# Binding a strand edge and a polar flank on a Panacea domain

An exposed β-strand offers backbone groups that a partner can pair with, but those hydrogen bonds must compete with water. On this Panacea domain-containing protein from Comamonadaceae, the strand carries nonpolar side chains and lies beside a polar, partly charged surface, so a binder has both chemistries to satisfy. All structures and binding effects here are computational predictions, with no experimental measurements behind them.

Target sequence: MSYSAYAVANAFIRRAKEGKIFNLSPMKLQKLLFFAQAWHIKHTEGHEPLLDDTFARWAHGPVVPSLYHEFKAFGFRDINREATTLAIGPEMDVSVNIPIIPETDHSAWGLVDAIIHKYGRLSATALSAMTHQEGSAWAKKSSDGSPITIEDILADETIK

Starting design, an 86-residue minibinder: MRDFFRGRRRLNREEKRLFLSFAFFALSLVLRLRRRRGGRRKRFTEEEKREAFREFEERMKRNGIKDSITQGLLYNLLIFFWRRFE

Modelled complex:
């Protein structure tokens, strides 16, 4: 099952509000999302991504651009609100929604919690450095904004 | 993609006017950049993306938009047109 990057981000933000993640800055969020995606892709052998959005190769590692713009106002500070989306209905009925992972999706929440257990105590800088390691999906090209593909992640020697 | 949602808030008339104004601006901006690009490339460069976001941010500042939730929603408008016309 694939979710929008916003829904998965909101799962991590909820855990941070519960005290399960310290220092959830925009950069740390992006890296935790990338590792969640990468582990999920490895687990499903590339058949299904967790996030339905693509990570781009930016200077500090993998980034989902829409989420960058959503939260960039926080800078290096902790995110203290959920990501939101617009829905446009009939007669220009516009509404604001909060995408989520439903509580009944125990598999998706299990993955989120496993990522928090493995990576959640690391700093944003440490996580960023891990994405730059030789053999990583990010390192296959320069930081040119190119997409990190499912094939790149499957070949990533550093996700173990 | 299948998303689930918590809560739904409808925009009032004034909020809709604000978002429609920015939707028109975003569309005009993206189309101007696409025209400048010509027909050869299928994607905008990182420099073109930075230019678009800078102009969008300048318009938000001129309209006194400080709220991070409103800013995020308005960025979604630019990204929507960006993906549609890239």
């Amino acid at each position: 099952m694939s979710y929008s990057a916003y829904a998965v981000a909101n799962a991590f933000i909820r855990r941070a509000k519960e005290g399960k993640i310290f220092n959830l800055s925009p950069m740390k969020l992006q890296k935790l999302l990338f590792f969640a995606q990468a582990w999920h892709i490895k687990h499903t052998e590339g058949h299904e991504p967790l996030l339905d959005d693509t990570f781009a190769r930016w200077a500090h590692g993998p980034v989902v651009p829409s989420l960058y713009h959503e939260f960039k106002a926080f800078g290096f500070r902790d995110i203290n609100r959920e990501a939101t989306t617009l829905a446009i209905g009939p007669e220009m009925d516009v509404s604001v929604n909060i995408p989520i992972i439903p509580e009944t999706d125990h598999s998706a929440w299990g993955l989120v919690d496993a990522i928090i257990h493995k990576y959640g105590r690391l700093s944003a800088t440490a996580l960023s450095a891990m994405t730059h390691q030789e053999g990583s999906a990010w390192a296959k090209k320069s930081s040119d904004g190119s997409p990190i593909t499912i094939e790149d992640i499957l070949a990533d020697e550093t996700i173990k | 993609m299948r998303d689930f949602f918590r809560g739904r808030r409808r925009l009032n008339r004034e909020e809709k006017r604000l978002f429609l104004s920015f939707a028109f601006f975003a569309l005009s901006l993206v189309l101007r950049l696409r025209r400048r690009r010509g027909g050869r490339r299928k994607r905008f460069t990182e420099e073109e993306k930075r230019e678009a976001f800078r102009e969008f941010e300048e318009r938000m500042k001129r309209n006194g938009i400080k709220d991070s939730i409103t800013q995020g929603l308005l960025y979604n408008l630019l990204i929507f047109f960006w993906r549609r016309f890239e």

The binder lays a strand along the target's and rests its helices alongside. Each step introduces mutations into the template, the best design so far, and is compared with it.

## The N-terminal segment and the helices

Step 1, variant F4Y, L11G, K16Y, gives a loss in predicted affinity. In the template, binder F4 touches target Y3 and P102, while binder L11 and K16 lie against target V94. The variant has no reliable pose, so new contacts cannot be read. Glycine may remove nonpolar cover and loosen the backbone, but no single mutation can be blamed. The template stays.

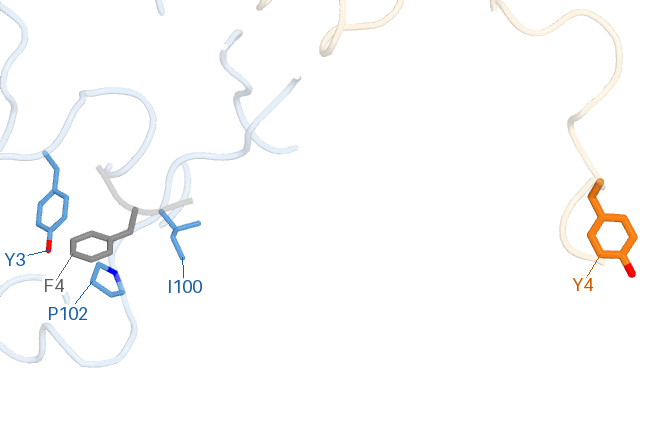
F4Y near target Y3, I100 and P102, with the variant laid onto the earlier design's pose; the old side chain is gray, the new one orange and target residues blue. Throughout, dashed lines are the polar contacts of just the one model drawn; the text goes by what most predictions agree on, which may be fewer bonds.

Step 2 concerns F5R and Q71R: modelled binding worsens. Binder F5 lies across target N97, I98 and P99, whereas binder Q71 has no lasting contact. The variant cannot be placed with confidence and is dropped. A charge may be a poor substitute for the ring on this largely nonpolar stretch.

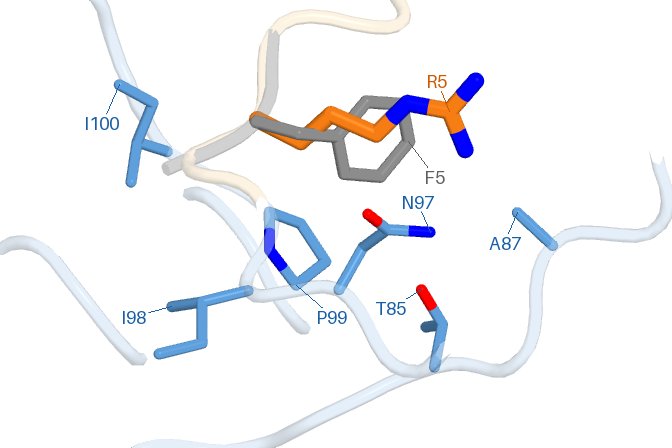
F5R with target N97, I98 and P99.

Step 3 is mutant M1S, Y75S, and predicted target binding is enhanced. Binder M1 rested against target Y3 and D52; serine hydrogen-bonds to D52 through both backbone and side chain, a plausible match for a carboxylate. Binder Y75 touched target H69 and hydrogen-bonded to K72, while S75 only grazes H69. Those tyrosine contacts appear dispensable, and the pair enters the template.

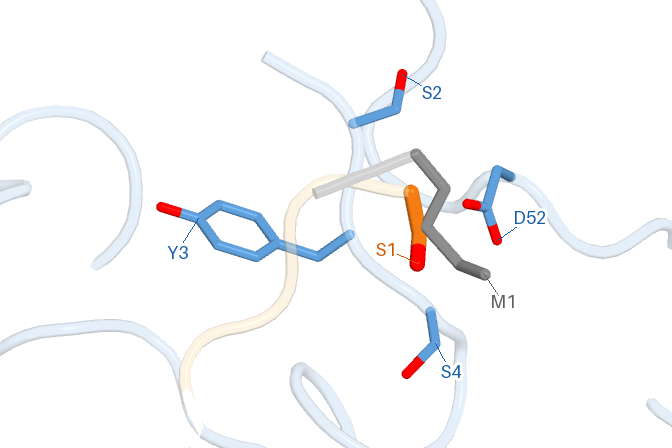
M1S with target S2, Y3, S4 and D52.

Step 4, variant F5W, L20N, F53V, brings a large loss in predicted affinity. The template has binder F5 against target N97 and P99, F53 against target H69, and L20 just brushing target M92. No dependable pose emerges. Crowding by tryptophan, lost ring contact and a polar residue destabilizing the first helix are all possible causes. None of the three is kept.

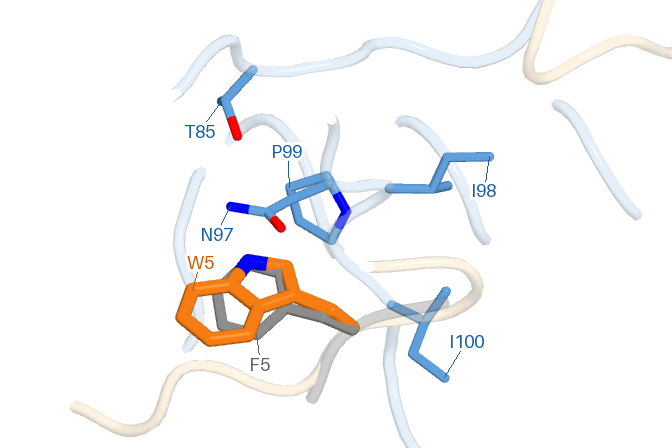
F5W with target N97, I98 and P99.

## The strand along target V96 to I98

In step 5 the mutations are R6F and R8L: computed binding improves. Binder position 6 gives up a salt bridge to target E82, keeps its backbone bond to I98, and shifts its side-chain contact from I100 to I98. Binder R8 touched target S95; L8 instead lies against V96 and bonds to its backbone. Nonpolar cover may shield the strand pairing from water. Both mutations are carried forward.

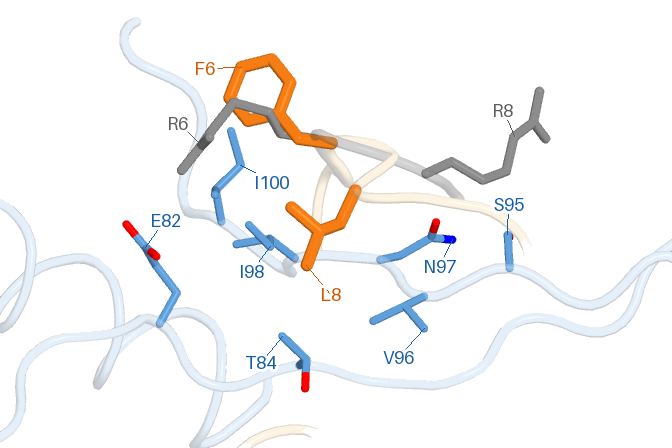
R6F and R8L with target E82, S95, V96, I98 and I100.

Step 6 is mutant F4V, R9N, I69L, with predicted binding greatly diminished. In the template, binder F4 meets target I100 and P102, R9 pairs with target V96, and I69 leans on target R81. The variant's placement is too uncertain to explain the loss, though asparagine generally favors strands less than arginine does. The template is unchanged.

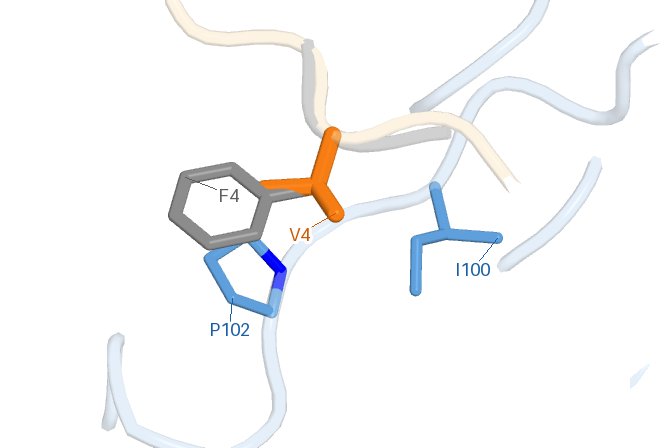
F4V with target I100 and P102.

Step 7, variant L8R, I69L, shows a loss in predicted affinity and is set aside. Binder R8 turns to target S95 and N97, giving up leucine's backbone bond and side-chain contact with V96. Binder L69 keeps target R81 and adds T84. Together with step 5, this suggests that position 8 prefers a nonpolar side chain, although neither step isolates it.

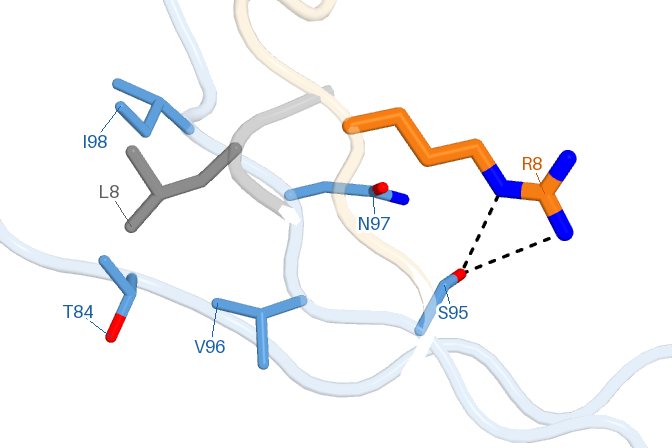
L8R with target S95, V96 and N97.

Step 8 tests G7H, L8I and F53Y: modelled binding holds about level. Binder H7 hydrogen-bonds to target N97, which glycine hardly reached. Binder I8 retains the V96 contacts and extends to target I98, and Y53 adds a hydrogen bond to target H69. The added contacts bring no clear benefit, perhaps because exposed hydrogen bonds merely replace those to water. The template stays.

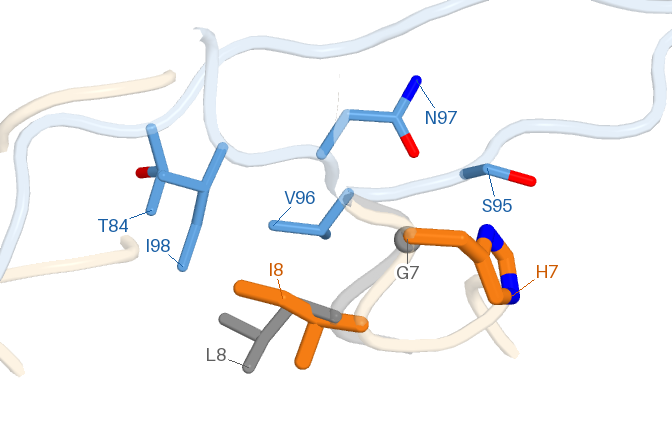
L8I and G7H with target V96, N97 and I98.

## The polar flank and the N-terminal loop

Step 9 is mutant F53H, N76Q, and predicted binding is enhanced. Binder H53 keeps a ring against target H69 and adds a hydrogen bond. Binder N76 bonded to target Y6 and E70; the longer Q76 rests against Y6 and bonds to E70, T85 and the backbone of T84. Its reach may suit this polar recess, though the credit is shared. Both join the template.

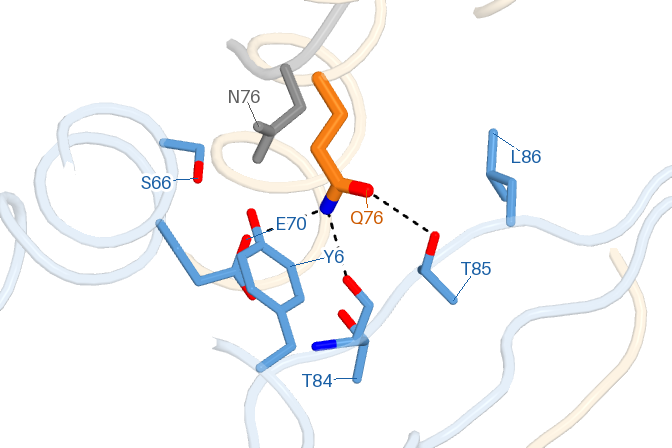
N76Q with target Y6, E70, T84 and T85.

Step 10, variant R2N, D3F, F4Y, gives a large loss in predicted affinity and is discarded. In the template, binder R2 forms a salt bridge with target D105, D3 hydrogen-bonds to target S4, and F4 touches target I100 and P102. The variant has no trustworthy pose, but phenylalanine cannot make aspartate's side-chain bonds, and asparagine cannot form the salt bridge.

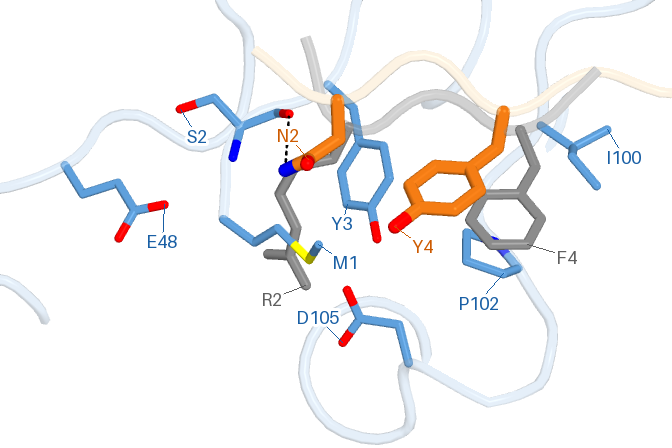
F4Y and R2N with target S2, Y3, I100, P102 and D105.

For step 11 the mutations are F4P, G7P and W82I: computed binding improves. Binder P4 preserves the backbone bond to target I100 and sits against Y3 and P102. Like the residues they replace, binder P7 only skims target V96 and N97, and I82 makes no lasting contact. Binder R2 loses its contacts with target M1 and S2. The contacts do not explain the gain; the prolines may stiffen the segment in its bound shape. All three are adopted.

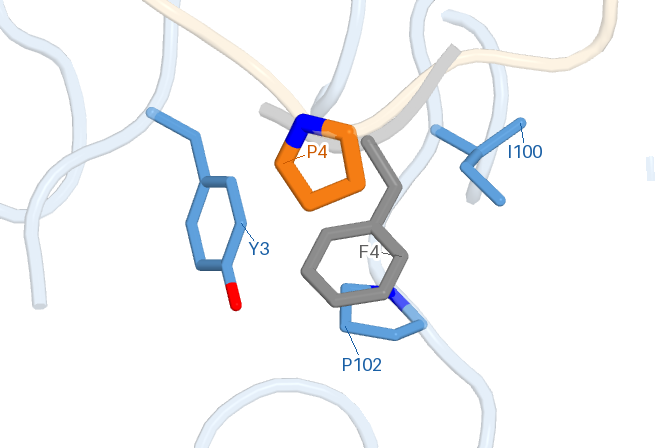
F4P with target Y3, I100 and P102.

## The strand and the surface around target E70 and K72

Step 12 is mutant R9Y, G72R, with predicted binding sharply diminished. Binder Y9 keeps arginine's contacts with target V96. Where binder G72 scarcely met target E70, arginine forms a salt bridge and also bonds to T84, but it comes close to the positive target R81. Binder S68 loses its hydrogen bonds to R81. Repulsion and crowding may outweigh the new bridge, though R9Y could also contribute. Neither is kept.

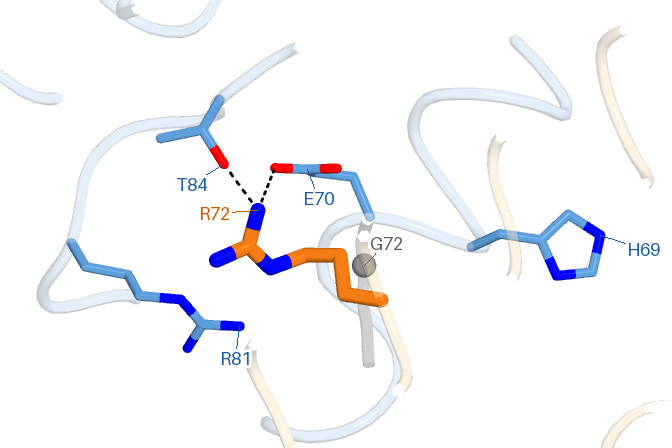
G72R with target E70, R81 and T84.

Step 13, variant L11I, Q76H, I79L, produces a large loss in predicted affinity. Binder I11 keeps target V94 and adds L86 and V96, while L79 retains target S66 and H69. Binder H76, however, loses glutamine's hydrogen bonds to target E70 and T84 and only grazes Y6. A rigid ring that cannot reach those partners is the likeliest cause. The template stands.

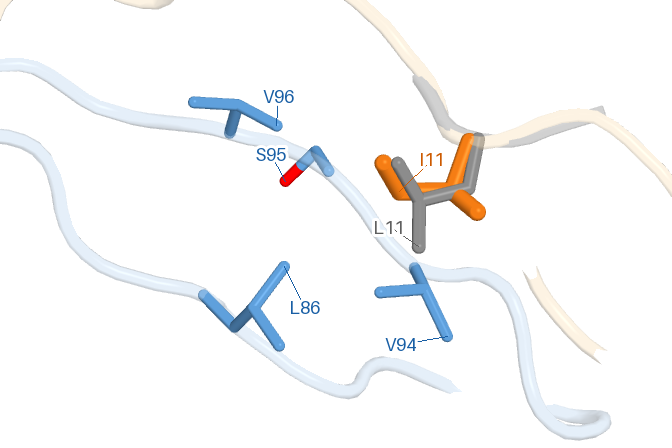
L11I with target L86, V94 and V96.

Step 14 concerns R9L and E57D: modelled binding worsens greatly. Binder L9 keeps the backbone bond and side-chain contact with target V96. Binder D57 keeps the salt bridge to target K72 but no longer rests against it. Such small contact changes do not account for the drop. The variant is dropped.

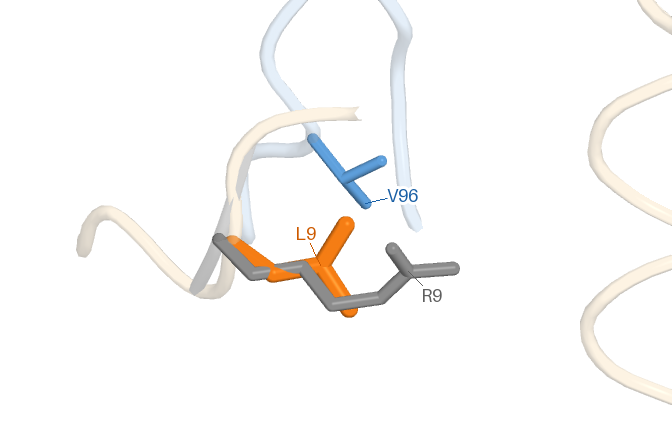
R9L with target V96.

Step 15 is mutant F5T, F6R, E57D, and predicted binding is enhanced. Binder F5 touched target N97; threonine, a good strand former, touches both N97 and I98. Binder R6 restores the salt bridge to target E82 while holding I98, and D57 again pairs with target K72. Since E57D appears in this gain, R9L is the likelier culprit in step 14. Likewise, the return of R6 suggests that step 5 owed more to R8L. All three are carried forward.

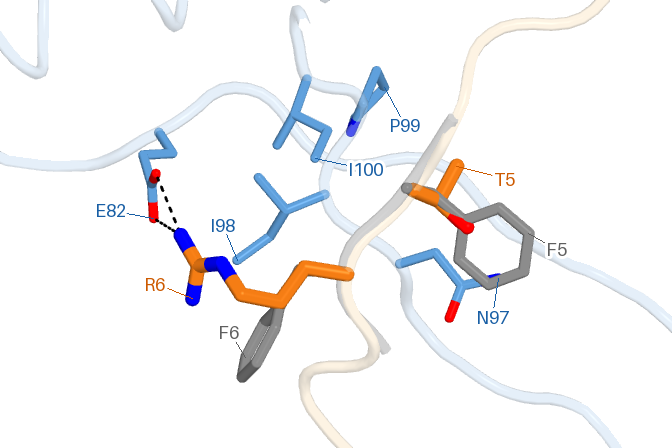
F6R and F5T with target E82, N97 and I98.

## What the target wants

The step 15 design is the best overall, with a confidently modelled interface and predicted binding far better than the start. It carries M1S, F4P, F5T, G7P, R8L, F53H, E57D, Y75S, N76Q and W82I.

Final design: SRDPTRPLRRLNREEKRLFLSFAFFALSLVLRLRRRRGGRRKRFTEEEKREAHREFDERMKRNGIKDSITQGLLSQLLIFFIRRFE

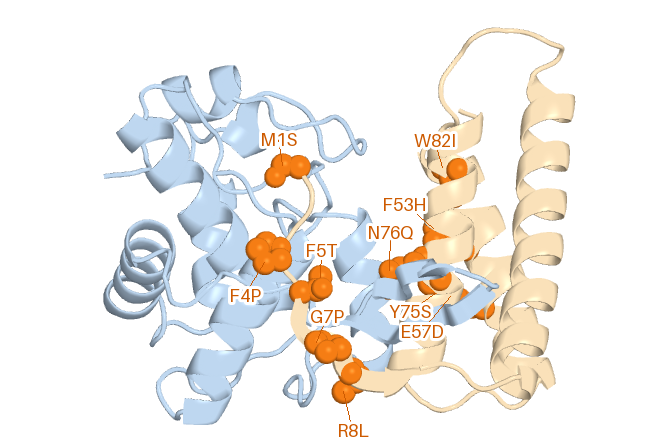
The final complex, with the target pale blue, the binder pale orange and side chains that differ from the start as orange spheres.

The predictions favor backbone pairing of binder positions 4, 6, 8, 9 and 11 with target I100, I98, V96 and V94. Along this edge they favor proline at 4, threonine at 5, an aliphatic side chain at 8 and leucine at 11. Binder D3 bonds to target S4, and R6 reaches target E82. Arginine is also the safest choice at 9, where every replacement accompanies a large predicted loss, for reasons the contacts leave open.

On the binder's helices, the predictions favor L73 against target L86 and V96, and a flexible amide at 76 for target E70 and T84. Histidine at 53 meets target H69, an acid at 57 meets target K72, and S68 bonds to target R81.

They disfavor a bulky positive residue at binder 72, histidine at 76, and arginine at 8. Tyrosine or valine at 4, and arginine or tryptophan at 5, occur only in variants without a reliable pose. Because the mutations come in groups, each preference is an inference, and added contacts alone do not guarantee better predicted binding.